Interviewer: The target is a DUF2059 domain-containing protein from Novosphingobium, with the sequence MQRTPGLLDTIVNAVSMKLDQVLTALIPSLESNAAASYAAKMSPAELQAAITFYSGPVGRKLVTATPSVVMGDDVRKILSSAELAEFAAFSQSSAGQKMGALRPQQTNDMRMAVNHALEAAEPQIDAAAKSAGQAYIRAHQPKNH

The starting minibinder is MIIIEIIKDFFKIIKDILREAFKKIDEDPDDDNFEKEKREFYKEVSDEVSKDFGYLFEPRFIMRAGDIDRKQKK

Predicted complex (target, then binder):
């Protein structure tokens, strides 16, 4: 078995850069589709309540946490008792309940859109991996082989 | 910006998933294993993006929904 240290990292970096480009280009359309769903289902008062919550200090803390922290016990380690009460009150409000009800459909719609974009970009991702790997091997290849 | 830093952390997670998938290919590099690991990698990325993106960017979705609602009232 032949080992080529650095080849794996080189290929991973090239694929990662291409994935970053693909996903970053997709973000505006994902945002527009999600926003349209909220606008269609929430009243102006509910939208304003949600905007007010996420513009406040509790909402901003939730935004900076990873999704796993927001969904699990870890949010209780980030927020004080008063902040937890504010979060709970928003979550049980009409606005918070509607956002929670829409989240499964929005998650599924995003998953399908990302799958489609990755499948469409597969030739470019494969080419980036192959090109980077071949350049690395050429730069580290013995002359008489 | 705080949002830009969250995006960087998010793509770091995806890079780690990619690295693990390519290690499995390197350990058993036949053509069937390569295509299988690639399909699983795309599935894992899609699941992670949809889950994390929904929670990380929900405030932007709400702010944009507010903009759409104001336009519809004209």

Designer: All structures and effects here come from computational prediction, not from measurement.

Interviewer: What do S46Q and G54F do to the binder?

Designer: The variant ranks about level with the start, which remains the parent sequence. Q46 keeps target N115 and trades V114 for R111, while F54 reaches target R103 where glycine only grazed M110. The added bulk brings no net gain.

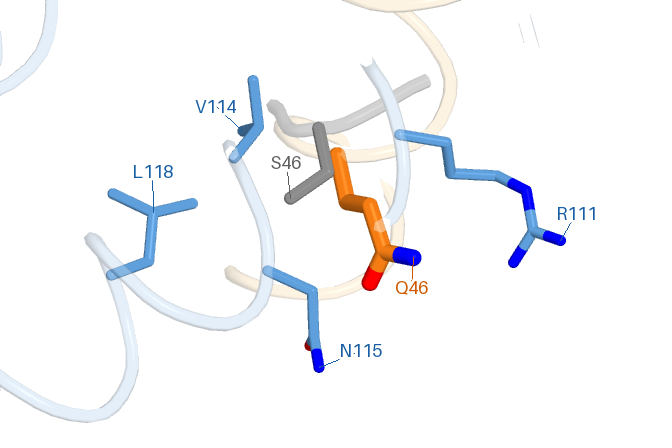
S46Q beside target R111, V114 and N115, with the old side chain gray, the new one orange and target residues blue. Each close-up shows one of several predicted models, with close polar atoms joined by dashes; the discussion ignores those that don't recur across predictions.

Interviewer: And K38L with F41Y?

Designer: That pair comes out behind, with no reliable placement on the target. In the parent sequence, K38 forms salt bridges with target E122 and D126, and F41 rests on target L19. Leucine cannot pair with acids, and tyrosine adds a hydroxyl at a greasy contact, so either could be responsible.

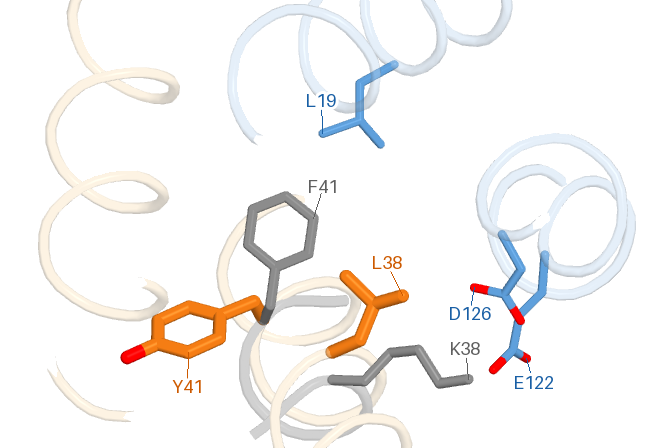
K38L and F41Y with target L19, E122 and D126.

Interviewer: How about E58D and A65I?

Designer: The variant is a poorer predicted binder, and its pose is uncertain. Binder E58 hydrogen-bonds to target Y38 and pairs with R103, which a shorter aspartate may struggle to reach. Binder A65 sits against target A35, Y38 and A39, where isoleucine may not fit.

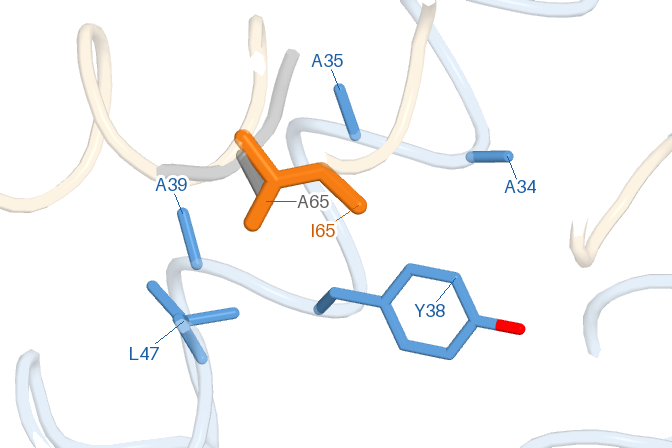
A65I among target A35, Y38 and A39.

Interviewer: What happens with I6N and Y42I?

Designer: They rank higher and become the parent sequence. In the binder's first helix, I6 hardly met target V63, whereas N6 hydrogen-bonds to its backbone. In the second, I42 keeps target L118 and exchanges E122 and I125 for N115 and E119. Binder R39 also gains a salt bridge to target E119. Either mutation could account for the gain.

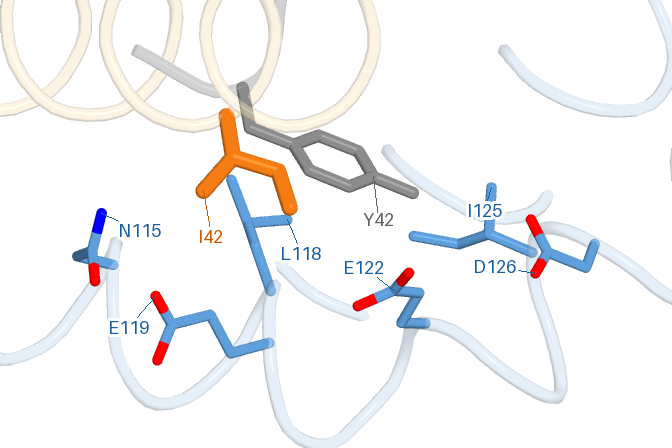
Y42I with target N115, L118, E119, E122 and I125.

Interviewer: What about V45M with A65I?

Designer: This falls far behind in the prediction, without a dependable pose. Binder V45 lies against target L118, and methionine needs more room there. A65I has now appeared in two losing variants, which suggests crowding near target Y38, though it is never tested alone.

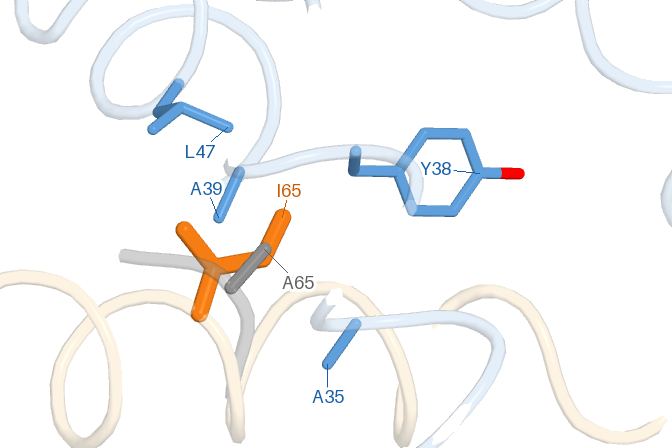
A65I beside target A35, Y38, A39 and L47.

Interviewer: How do L18E and K38R fare?

Designer: They are expected to hurt. Binder L18 covers target V12, V15 and S16; glutamate leaves both valines and puts a charge beside S16 and L19, probably a poor trade on a hydrophobic patch. R38 keeps the salt bridge to target D126 but loses E122, so preserving charge does not preserve every pairing.

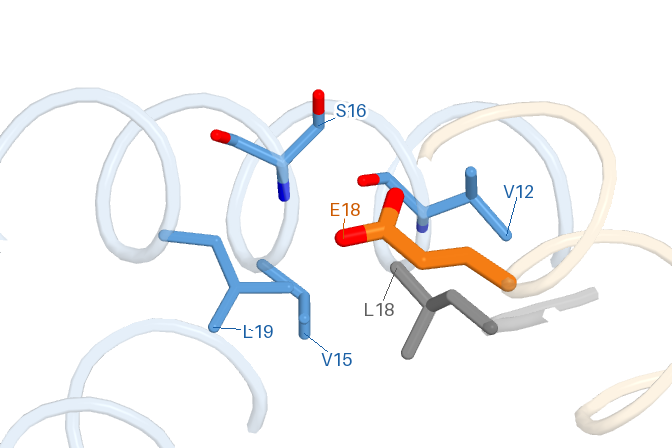
L18E with target V12, V15, S16 and L19.

Interviewer: Suppose S46Q is combined with R60Y and D69Y?

Designer: The variant ranks far lower and cannot be placed with confidence. Binder S46 hydrogen-bonds to the backbone of target N115, R60 pairs with target E31, and D69 touches target L47. S46Q was tolerated earlier, so suspicion leans toward the tyrosines, one of which removes a salt bridge.

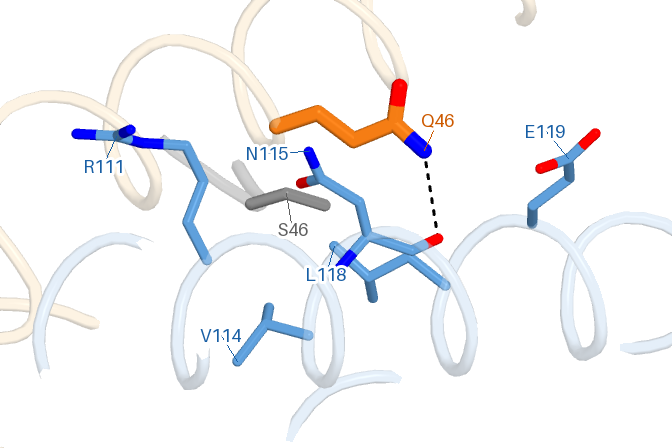
S46Q near target R111, V114 and N115.

Interviewer: And R64Q with A65V?

Designer: That is a much poorer predicted binder, again with no trustworthy pose. R64 hydrogen-bonds to target S32 and leans on A35, which glutamine may not reproduce. Valine, like isoleucine, adds a branch at binder position 65, consistent with little space against the target helix.

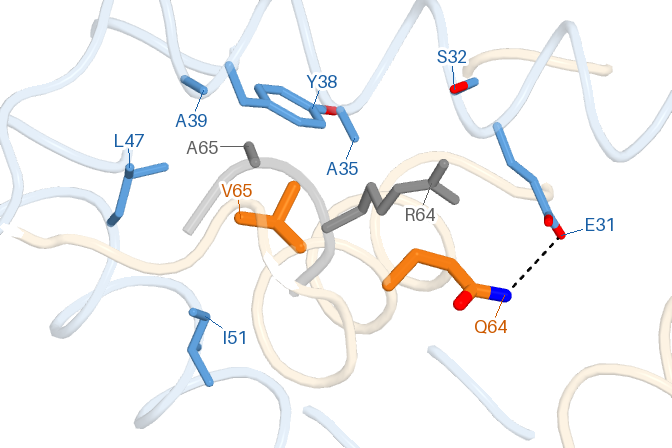
A65V and R64Q with target S32, A35, Y38 and A39.

Interviewer: What do Y55F, E58R and I62P do?

Designer: Together they are expected to hurt badly, and the pose is unresolved. Y55 touches target V70 and loses only its hydroxyl. E58R, though, puts a positive charge where the binder paired with target R103. Proline may distort the helix where I62 nestles among target Y38, A50, I51 and M99.

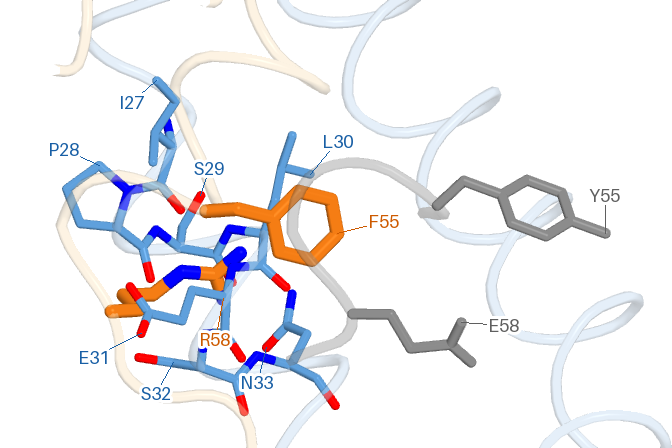
E58R and Y55F, with the variant laid onto the earlier design's pose, and target I27, L30 and E31.

Interviewer: How about F22Y and F61A?

Designer: They come out ahead in the prediction, and both carry forward. Y22 keeps target I11, V12 and V15 but loses L8. A61 retains target A34 and Y38, exchanging E31 and M110 for A35, while binder F57 gains target I27 and E31. Removing the ring at 61 may let the helices settle together, though its effect cannot be separated from F22Y.

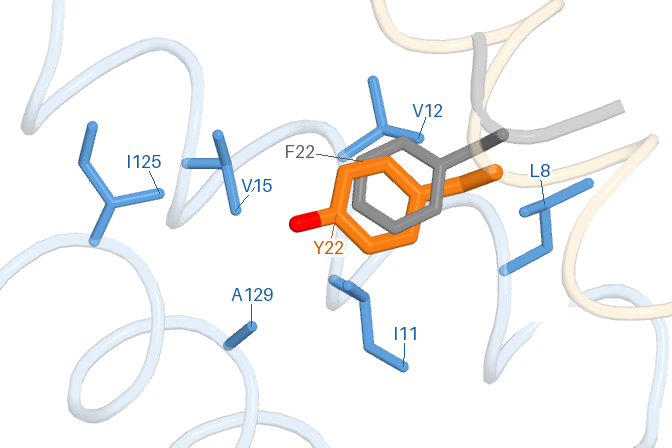
F22Y with target L8, I11, V12 and V15.

Interviewer: What follows from R19E and I42T?

Designer: The variant ranks lower. Binder R19 pairs with target D9; glutamate keeps the contact with V12 but gives up that salt bridge. T42 still meets target L118 and adds N115, but offers the leucine less hydrophobic surface. Both changes plausibly cost something.

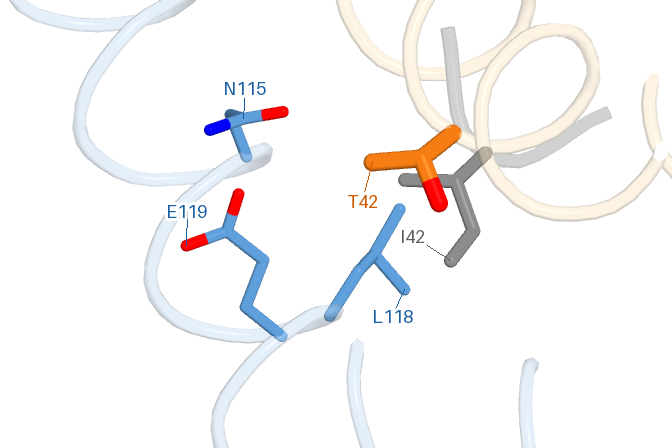
I42T beside target N115, L118 and E119.

Interviewer: And R60E with I62L?

Designer: These also come out behind. Reversing the charge at binder position 60 removes the salt bridge to target E31 and nearly all contact with it. L62 keeps target Y38, A50 and M99 and gains Y54, but loses M42 and I51, suggesting that shape matters in this pocket.

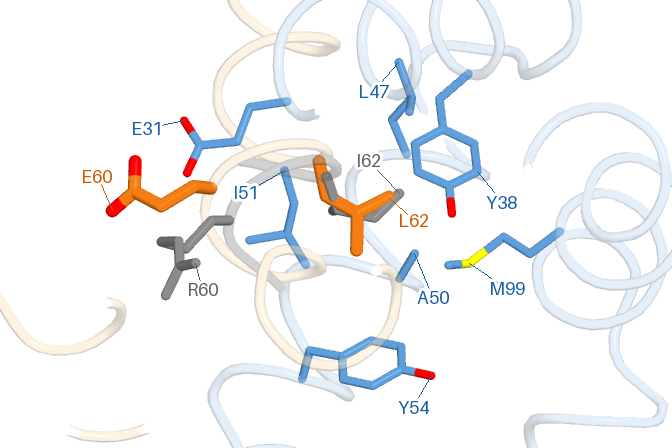
I62L and R60E with target E31, Y38, A50, I51, Y54 and M99.

Interviewer: What about F11R, L18K and A61R?

Designer: The variant ranks far lower, with no convincing pose. In the parent sequence, F11 touches target L23, L18 touches V15, S16 and L19, and A61 touches A34, A35 and Y38. Each mutation puts a long, charged side chain on a largely nonpolar contact, where it would probably be poorly solvated.

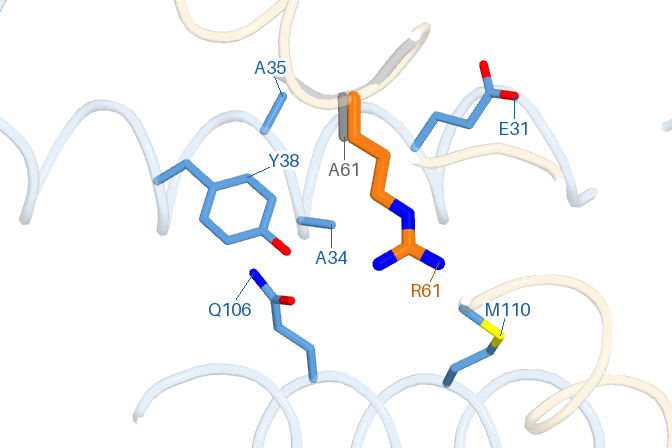
A61R near target A34, A35 and Y38.

Interviewer: How do K23E and R60Q compare?

Designer: They make a poorer predicted binder. E23 rests on target L8, which the lysine only brushed. Q60 still touches target E31 but cannot form the salt bridge. Every replacement of binder R60 has come in a losing variant, which suggests that pairing matters.

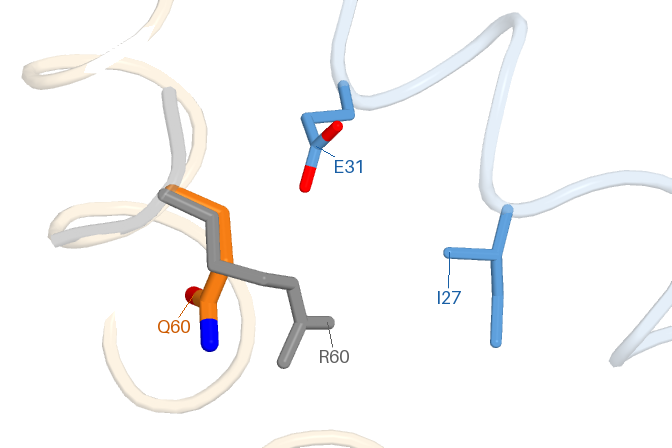
R60Q with target I27 and E31.

Interviewer: And D26A with A61E?

Designer: That pair lands far behind in the prediction. Binder D26 only skimmed target R3, and alanine makes no stable contact. E61 keeps target A34 and Y38 but loses A35. A charge in that snug spot seems the likelier problem, as it may have been with arginine.

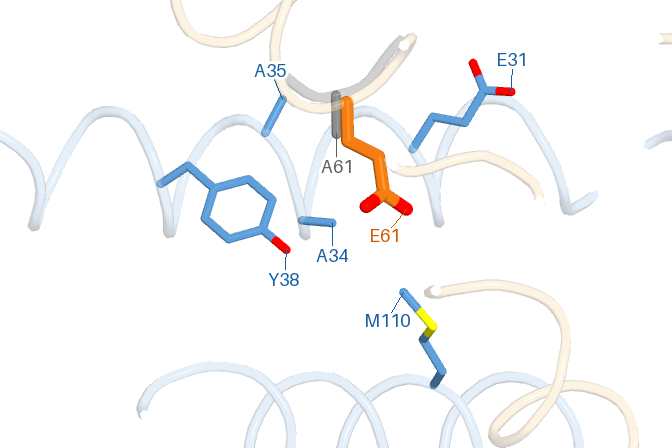
A61E among target E31, A34, A35 and Y38.

Interviewer: What do V49A, S50G and Y55I do?

Designer: They are expected to help, and they join the parent sequence. A49 keeps target V114 but loses L23, G50 largely withdraws from target T107, M110 and R111, and I55 holds target V70 and M71 as tyrosine did. Elsewhere, binder F10 gains target L23. Smaller side chains may ease the fit, but the contacts do not clearly explain the improvement.

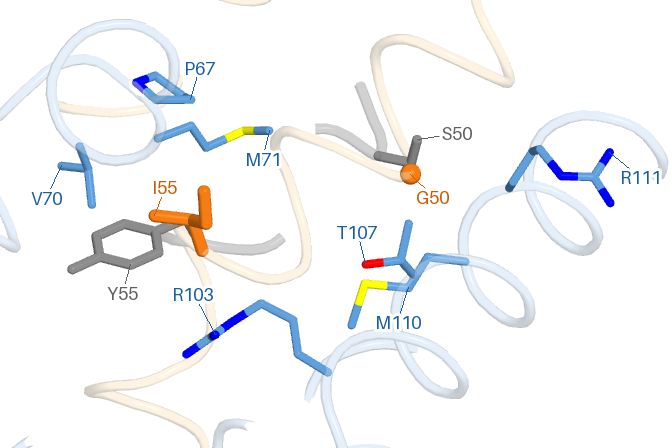
Y55I and S50G with target V70, M71, T107, M110 and R111.

Interviewer: How about R39V, L56E and I68R?

Designer: This is a far poorer predicted binder. V39 loses the arginine's salt bridge, by now with target E122, and E56 loses the leucine's contact with target P67. R68 shifts from target A35 and A39 to A36. One charge pair and two hydrophobic contacts go together, so the blame cannot be divided.

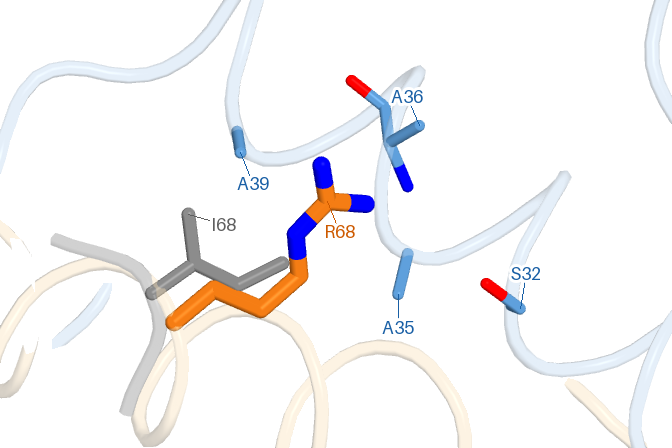
I68R beside target A35, A36 and A39.

Interviewer: What happens with F57L and E58I?

Designer: The variant ranks higher and becomes the parent sequence. L57 keeps target L30 and trades I27 and M110 for E31. Binder E58 had a hydrogen bond to target Y54 and a salt bridge to R103; isoleucine gives up both and lies against Y54 and M99. Nonpolar packing may compensate in a way that aspartate or arginine could not, though F57L may contribute. Binder N6 also gains a hydrogen bond to the backbone of target T64.

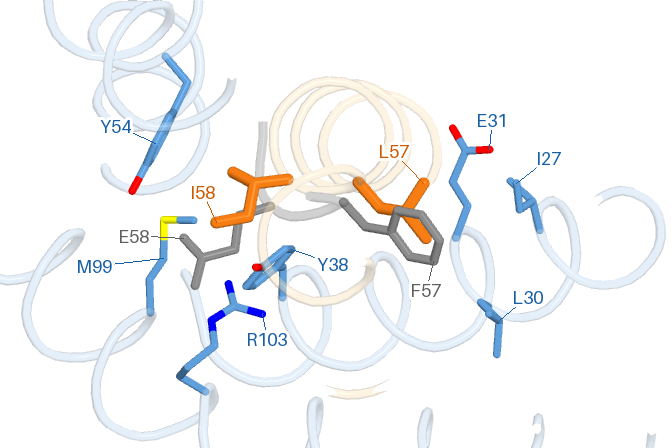
E58I and F57L with target L30, E31, Y54, M99 and R103.

Interviewer: And I25V, L57S and I58V?

Designer: They come out far behind. V25 loses a marginal contact with target R3. S57 keeps target E31 but loses L30, V58 keeps target Y54 but loses M99, and binder N6 loses its hydrogen bond to target T64. Positions 57 and 58 probably need enough hydrophobic bulk to reach their partners.

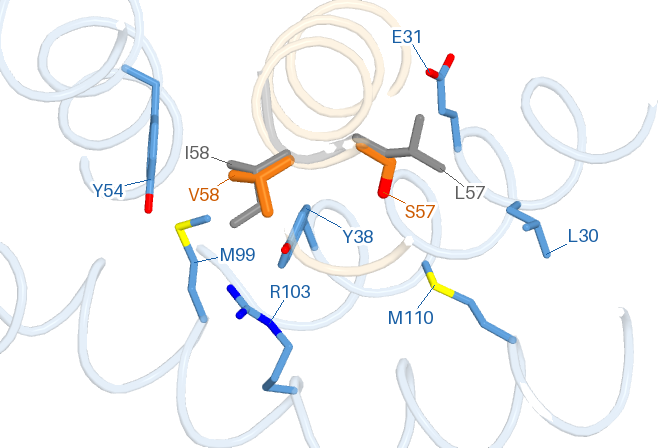
I58V and L57S with target L30, E31, Y54 and M99.

Interviewer: Which design is best overall?

Designer: The one carrying I6N, F22Y, Y42I, V49A, S50G, Y55I, F57L, E58I and F61A. It ranks far above the start, with a confidently predicted interface. Its sequence is MIIIENIKDFFKIIKDILREAYKKIDEDPDDDNFEKEKREFIKEVSDEAGKDFGILLIPRAIMRAGDIDRKQKK

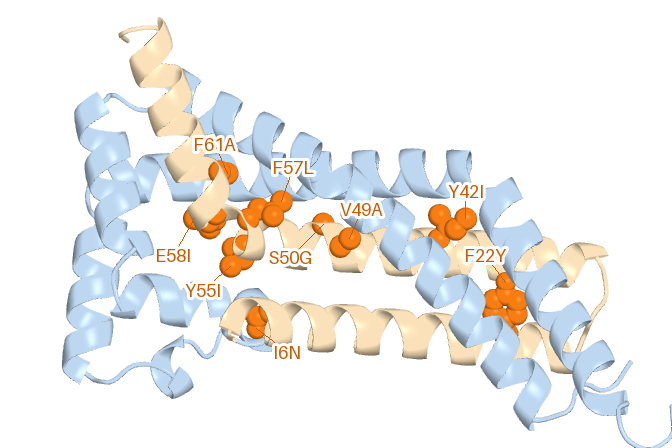
The final complex, with the target pale blue, the binder pale orange and side chains that differ from the start as orange spheres.

Interviewer: So what does this target want from a binder?

Designer: The predictions favor hydrophobic side chains matched to the space available, though every inference rests on combined mutations. On the binder's first helix, F10 and F11 cover target L23, while L18 and Y22 cover the patch from target I11 to L19. On the second, I42 and V45 meet target L118, and medium-sized aliphatic residues at 55, 57, 58 and 62 meet target V70, L30, Y54 and I51 respectively. Alanine suits binder positions 61 and 65, against target A35 and Y38, and small residues work at 49 and 50.

Among polar contacts, they favor keeping binder K38 and R39 by the target's acidic E122 and D126, R60 opposite target E31, and N6 near the target backbone. They disfavor charges at binder positions 18 and 61, branched side chains at 65, proline at 62, and trimming 57 and 58 until they no longer reach target L30 and M99.